Editing an antibody against a HemN C-terminal domain protein

Target, a HemN C-terminal domain-containing protein from unclassified Candidatus Omnitrophota: MNPELRSRLASAANDAQTREVITFFFRDHPQGASFDGLKEMLFLHDAFEETQMTELVDQGILIFDGKRYKLAPTARQILDRDATILMDEFLRE

Starting antibody Fv: VH: QVQLQESGPGLVKPSETLSLTCTVSGGSISIGNYAWTWIRQSPGKGLEWIGHIQSDGSTYYNPSLKSRLTISIDTSKTQFSLKLSSVTAADTAIYYCVRIRSVSGTSIWGQGTMVTVSS VL: DIQMTQSPSSLSASVGDRVTITCQASQDVYRKVNWYQQKPGKAPKLLIYDATNLHTGVPSRFSGSGSGTDFTFTISSLQPEDIATYFCQHLLKKTSAFGGGTKVEIK

Binder residues carry HC (heavy chain) or LC (light chain) and are numbered sequentially along each chain; bare residue names belong to the target. The site combines a helical face bearing Q17, E20 and F24 with a stretch from E40 to D46, where greasy M41 and F43 lie between acids. All structures and binding effects here are computed estimates that only experiments could confirm.

Q: Trial 1 changes G to N at HC position 32 (CDR-H1) and S to R at HC position 102 (CDR-H3). How does it compare with the start?

A: It is inferior by the score. HC R102 gains a salt bridge to E20 and moves its hydrogen bond from the backbone of F43 to that of L42, while HC N32 finds no steady partner. The pose shifts and HC N33 loses Q17 and E20, which may outweigh the new charge pair. The start remains the running best.

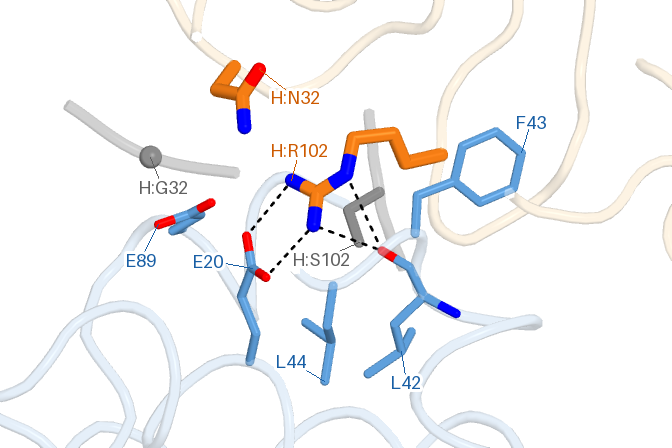
HC S to R at 102 and G to N at 32 near E20, L42 and F43, with old side chains gray, new ones orange and target residues blue. Each close-up shows one of several predicted models, with close polar atoms joined by dashes; the description keeps to bonds found in a majority of the models.

Q: What happens in trial 2, with L to I at LC position 91 and L to M at LC position 92, both in CDR-L3?

A: The score is about level. Both leucines only graze the target, whereas LC I91 rests against F43 and LC M92 against E40. Hydrogen bonds from CDR-H2 to H45 and D46 disappear, perhaps cancelling the added packing. Neither edit is kept.

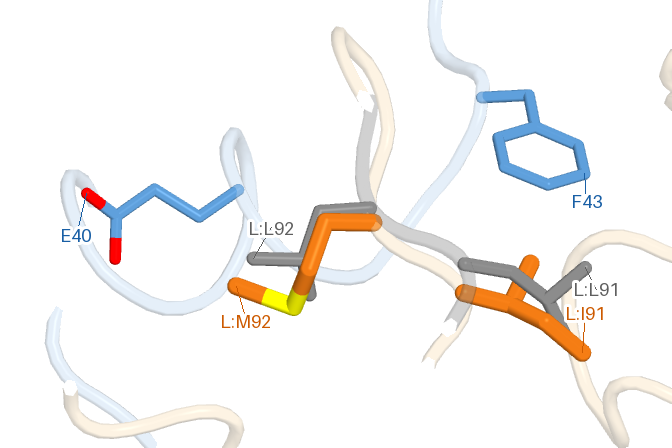
LC L to M at 92 and L to I at 91, with E40 and F43.

Q: Trial 3 pairs I to V at HC position 100 (CDR-H3) with Y to D at LC position 30 (CDR-L1). What follows?

A: The pair is expected to hurt and is dropped. HC V100 still packs against F43. LC Y30 hydrogen bonds to E40 and covers both E40 and M41; the aspartate keeps M41 but turns to H29. A short acid is plausibly a poor partner for E40.

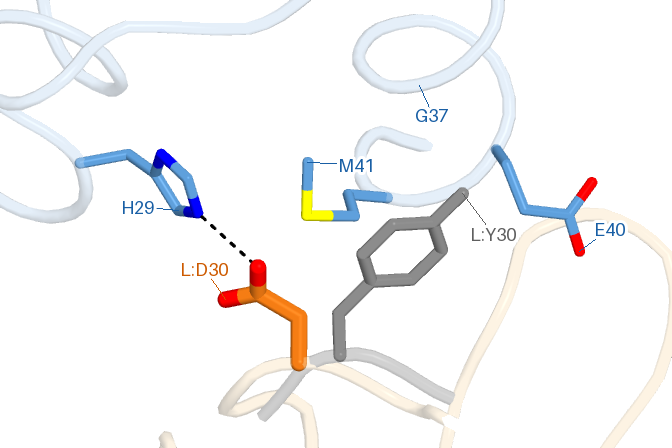
LC Y to D at 30, with H29, E40 and M41.

Q: How does trial 4 fare, with S to I at HC position 58 (CDR-H2) and Y to L at LC position 30?

A: It is far inferior by the score and is discarded. The model cannot place this variant reliably, so its contacts are unknown. Both edits remove a hydroxyl that bonds to a target acid, D46 for HC S58 and E40 for LC Y30, and hydrocarbon side chains cannot replace those bonds.

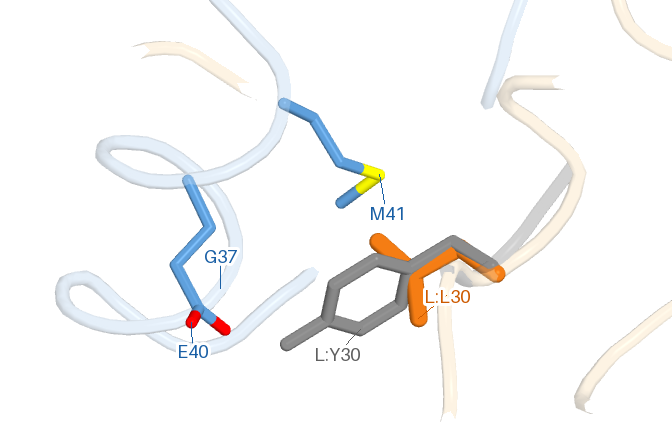
LC Y to L at 30, laid onto the earlier design's pose, with G37, E40 and M41.

Q: Trial 5 makes S to K at HC position 58 and V to S at HC position 103 (CDR-H3). What is the result?

A: This design is superior by the score and becomes the running best. HC K58 turns a hydrogen bond with D46 into a salt bridge. HC S103 gives up the valine's packing on L42 but keeps its backbone bond to E20 and adds a side-chain bond there. Both edits suit acidic partners, so either could be responsible.

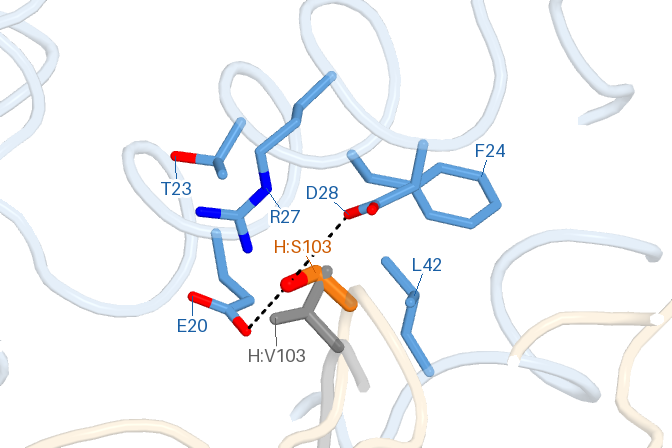
HC V to S at 103, with E20, F24 and L42.

Q: What about trial 6, with Y to M at HC position 34 (CDR-H1) and S to H at HC position 103?

A: No real change is expected, so the running best stays. HC H103 loses the side-chain bond to E20 but reaches T23 and hydrogen bonds to D28. HC M34 gives up the tyrosine's contact with target L91, and HC R101 loses its salt bridge to E20. Gains and losses seem to balance.

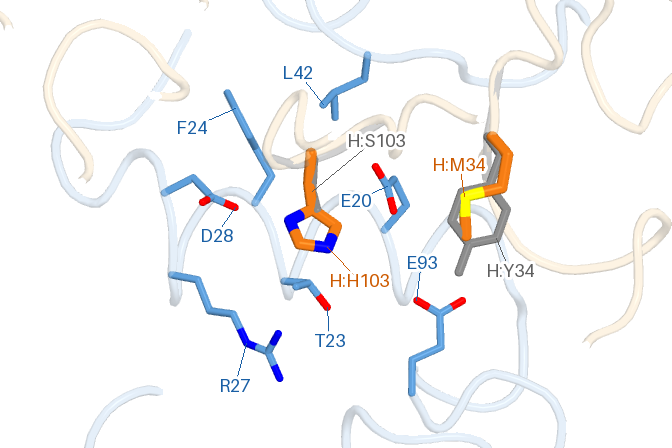
HC S to H at 103 and Y to M at 34, with E20, T23, F24, D28 and E93.

Q: Trial 7 is K to R at LC position 32, in CDR-L1. What does it do?

A: It is expected to help and is carried forward. In the running best, the lysine simply lies against M41. Arginine keeps that packing and hydrogen bonds to the M41 backbone, probably because its broad guanidinium group offers more donors at a longer reach.

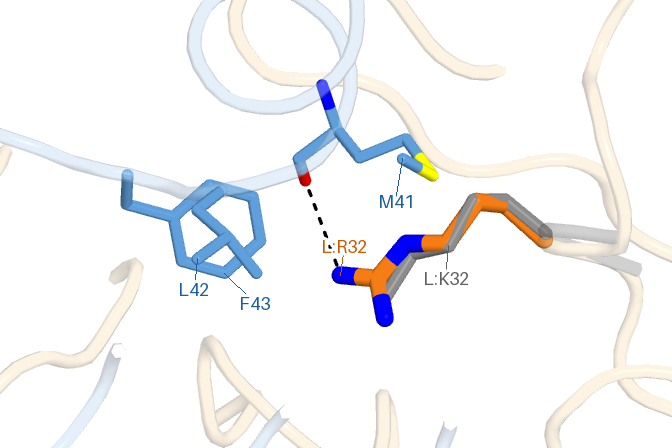
LC K to R at 32, with M41, L42 and F43.

Q: Where does trial 8 land, with S to I at HC position 28 (CDR-H1) and S to E at HC position 103?

A: It is inferior by the score and is set aside. HC I28 only brushes F90, where the serine has no steady contact. HC E103 loses both hydrogen bonds to E20 and puts a negative charge beside it, and HC R101 lets go of E20 too. Repulsion between the acids is a likely cause.

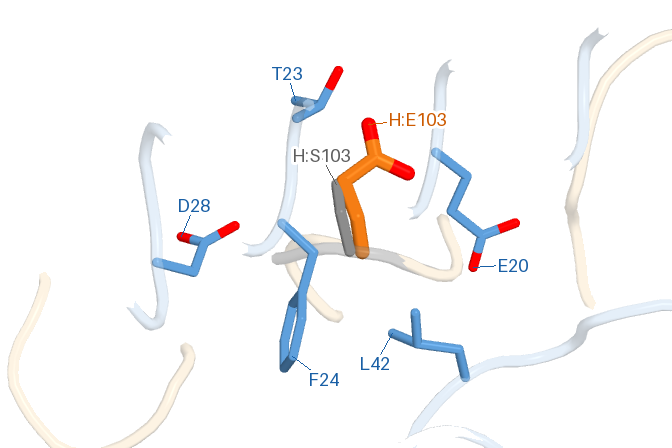
HC S to E at 103, with E20, T23 and F24.

Q: Trial 9 tries I to N at HC position 31 (CDR-H1) and S to H at HC position 104 (CDR-H3). How does it go?

A: These edits are expected to hurt, and neither stays. HC position 31 has no steady contact either way. HC H104 bonds to R27 and D28, where the serine only skims D28. LC D50 loses its bond to H29 and sits close to acidic D28, but the contacts do not clearly explain the decline.

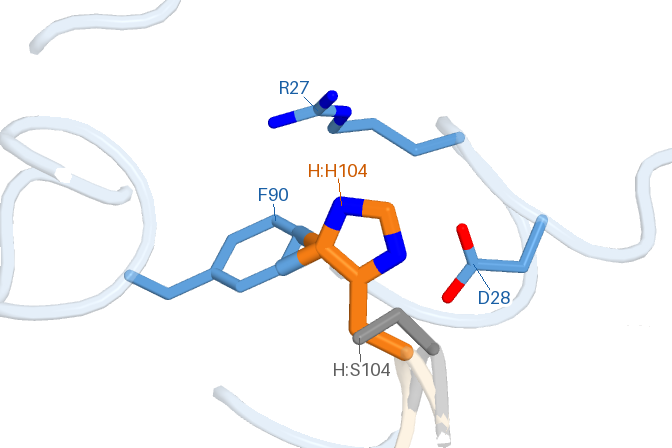
HC S to H at 104, with R27, D28 and F90.

Q: What comes of trial 10, with S to W at HC position 102 and K to W at LC position 93 (CDR-L3)?

A: By the score it is far inferior, and with no dependable pose it is rejected. HC S102 fits against E20 and F43 and bonds to the F43 backbone. LC K93 bonds to the backbones of E40 and L44 and pairs with D46. Tryptophan removes that charge, and two large rings may crowd the loop around F43.

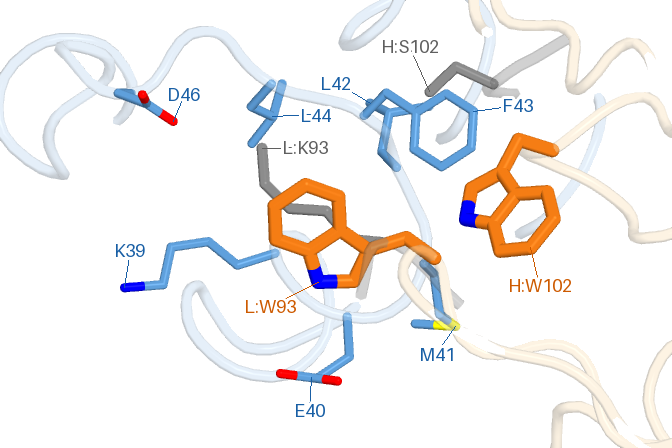
LC K to W at 93 and HC S to W at 102, with E40, F43, L44 and D46.

Q: Trial 11 is R to D at HC position 99, at the base of CDR-H3. What is the effect?

A: It is expected to hurt badly and is not kept. The arginine's salt bridge to E93 gives way to one between aspartate and R92, and HC R101 loses its packing on E20. Salt bridges are evidently not interchangeable; the reversed charge may suit this acidic surface poorly or unsettle the loop.

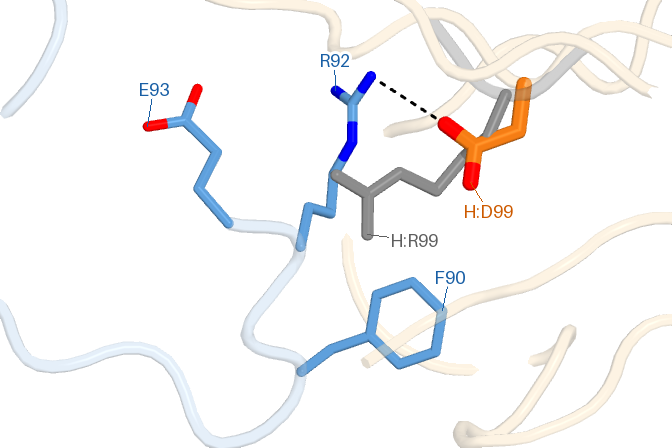
HC R to D at 99, with F90, R92 and E93.

Q: How does trial 12 turn out, with S to L at HC position 28 and L to F at LC position 91?

A: It is superior by the score, and both edits join the running best. HC L28 packs against F90, a hydrophobic contact that serine lacks and the earlier isoleucine hardly makes. LC F91 only grazes M41 and F43, much as the leucine grazes F43. The F90 contact is the more visible gain, but neither edit is tested alone.

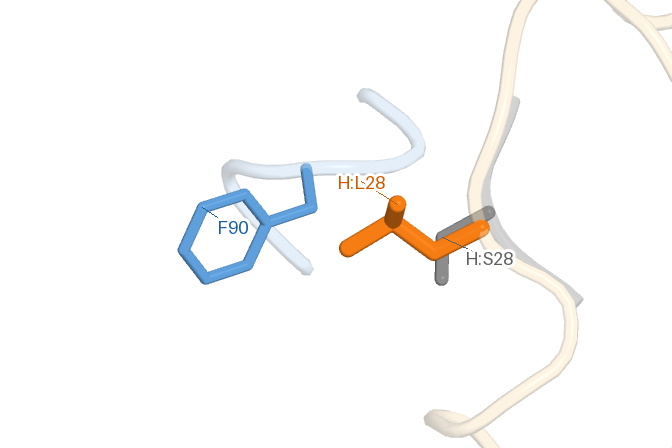
HC S to L at 28, with F90.

Q: Trial 13 combines R to H at HC position 101 (CDR-H3) with R to L at LC position 31 (CDR-L1). What happens?

A: The combination is expected to hurt and is dropped. HC R101 forms salt bridges with E20 and E93, and the shorter, mostly neutral histidine makes neither. LC L31 packs against H29, which the arginine only skims, but that apparently cannot compensate.

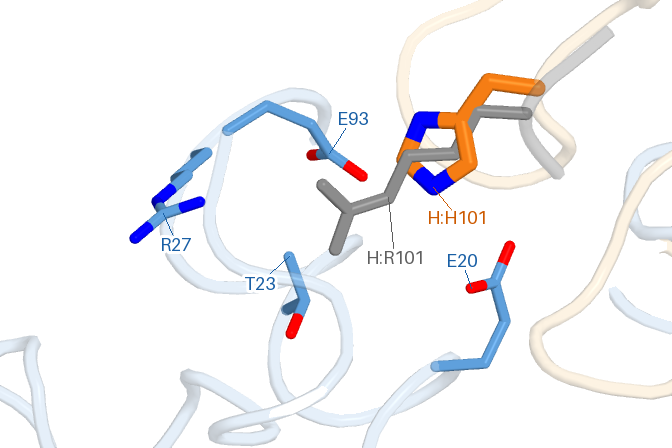
HC R to H at 101, with E20, R27 and E93.

Q: And trial 14, with Y to L at HC position 34 and S to Y at HC position 102?

A: It is far inferior by the score, leaving the running best unchanged. HC L34 loses the tyrosine's packing on target L91 and its hydrogen bond to E93. HC Y102 still meets F43 but loses E20 and the backbone bond, and the pose shifts. Since methionine at HC 34 is tolerated in trial 6, bulk at HC 102 is the stronger suspect.

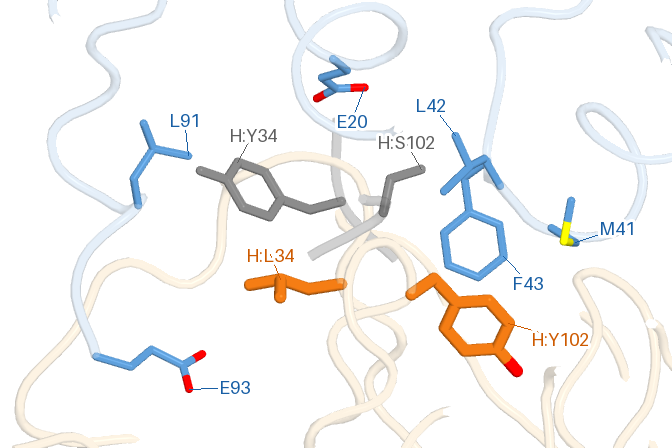
HC S to Y at 102 and Y to L at 34, with E20, F43, L91 and E93.

Q: Trial 15 makes F to Y at LC position 91 and L to F at LC position 92. How does it compare?

A: The pair is expected to hurt a great deal and is discarded. LC Y91 touches as lightly as the phenylalanine, while LC F92 presses on E40 and M41, which the leucine only grazes. LC Y30 loses its bond to E40 and HC R101 its bridge to E93. Crowding may contribute, though the contacts hardly explain so large a drop.

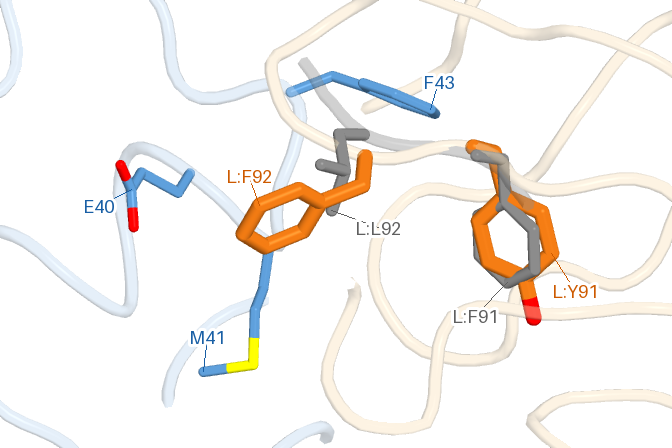
LC L to F at 92 and F to Y at 91, with E40, M41 and F43.

Q: What does trial 16 show, with R to H at HC position 101 alone?

A: The edit is inferior by the score, so arginine stays. Histidine again barely reaches E20 and loses both salt bridges. This edit alone could account for trial 13, and it suggests that pairing with two acids is worth the arginine's closeness to positive R27.

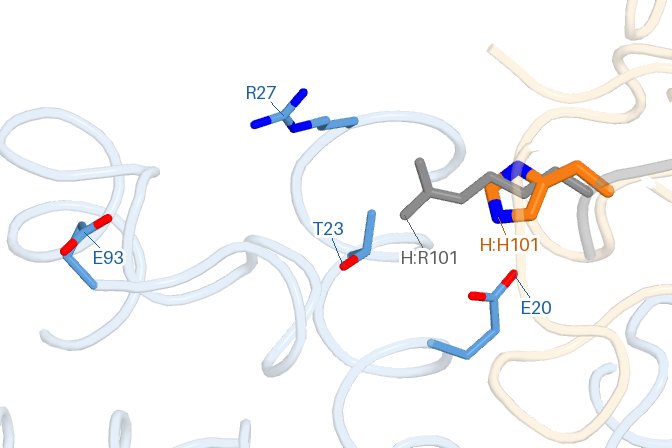
HC R to H at 101, with E20, T23, R27 and E93.

Q: How does trial 17 do, with G to T at HC position 32 and Y to Q at HC position 60 (CDR-H2)?

A: It is expected to hurt and is not adopted. HC T32 packs against H45, where glycine only skirts A16, Q17 and D88, and HC Q60 loses the tyrosine's faint contact with D46. HC N33 gives up Q17 and F43. It also loses Q17 in trial 1, hinting that glycine's flexibility helps position it.

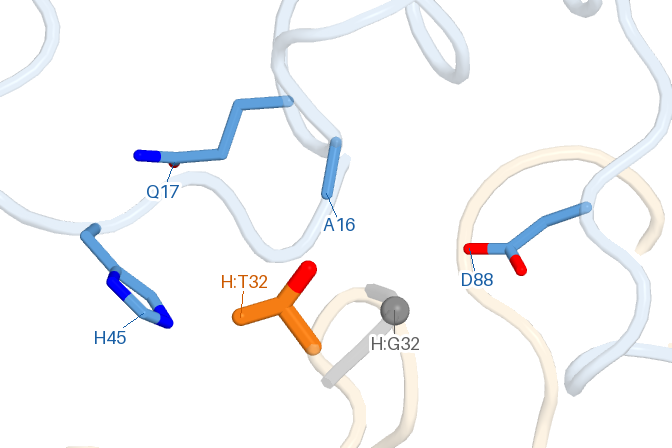
HC G to T at 32, with A16, Q17, H45 and D88.

The overall best is the design from trial 12, far superior to the start by the score and with a confidently predicted interface. It carries S to L at HC 28, S to K at HC 58, V to S at HC 103, K to R at LC 32 and L to F at LC 91.

Final design: VH: QVQLQESGPGLVKPSETLSLTCTVSGGLISIGNYAWTWIRQSPGKGLEWIGHIQSDGKTYYNPSLKSRLTISIDTSKTQFSLKLSSVTAADTAIYYCVRIRSSSGTSIWGQGTMVTVSS VL: DIQMTQSPSSLSASVGDRVTITCQASQDVYRRVNWYQQKPGKAPKLLIYDATNLHTGVPSRFSGSGSGTDFTFTISSLQPEDIATYFCQHFLKKTSAFGGGTKVEIK

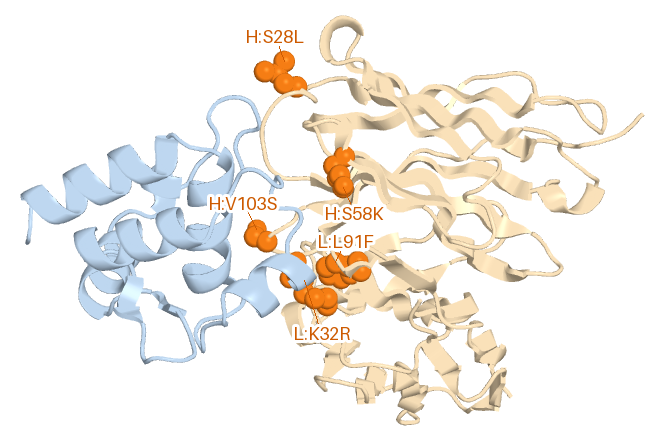
The whole final complex, with the target pale blue, the binder pale orange and side chains that differ from the start as orange spheres.

The predictions favor a binder that surrounds F43 and meets the nearby acids with positive charges or hydrogen-bond donors. HC N33, A35, Q54, I100 and S102 enclose F43. Arginines at HC 99 and 101 serve E93 and E20, lysine at HC 58 serves D46, and serine or histidine at HC 103 sits well beside E20. On the light chain, Y30 and R32 cover E40 and M41, while K93 holds the target's backbone. HC L28 and I31 add hydrophobic packing against F90.

The predictions disfavor acids at HC 99, HC 103 and LC 30, histidine at HC 101, bulk at HC 102, replacing HC G32, and tyrosine at LC 91 together with phenylalanine at LC 92. The evidence is firmest for the arginines at HC 99, HC 101 and LC 32, each tested alone; the other preferences are inferred from paired edits.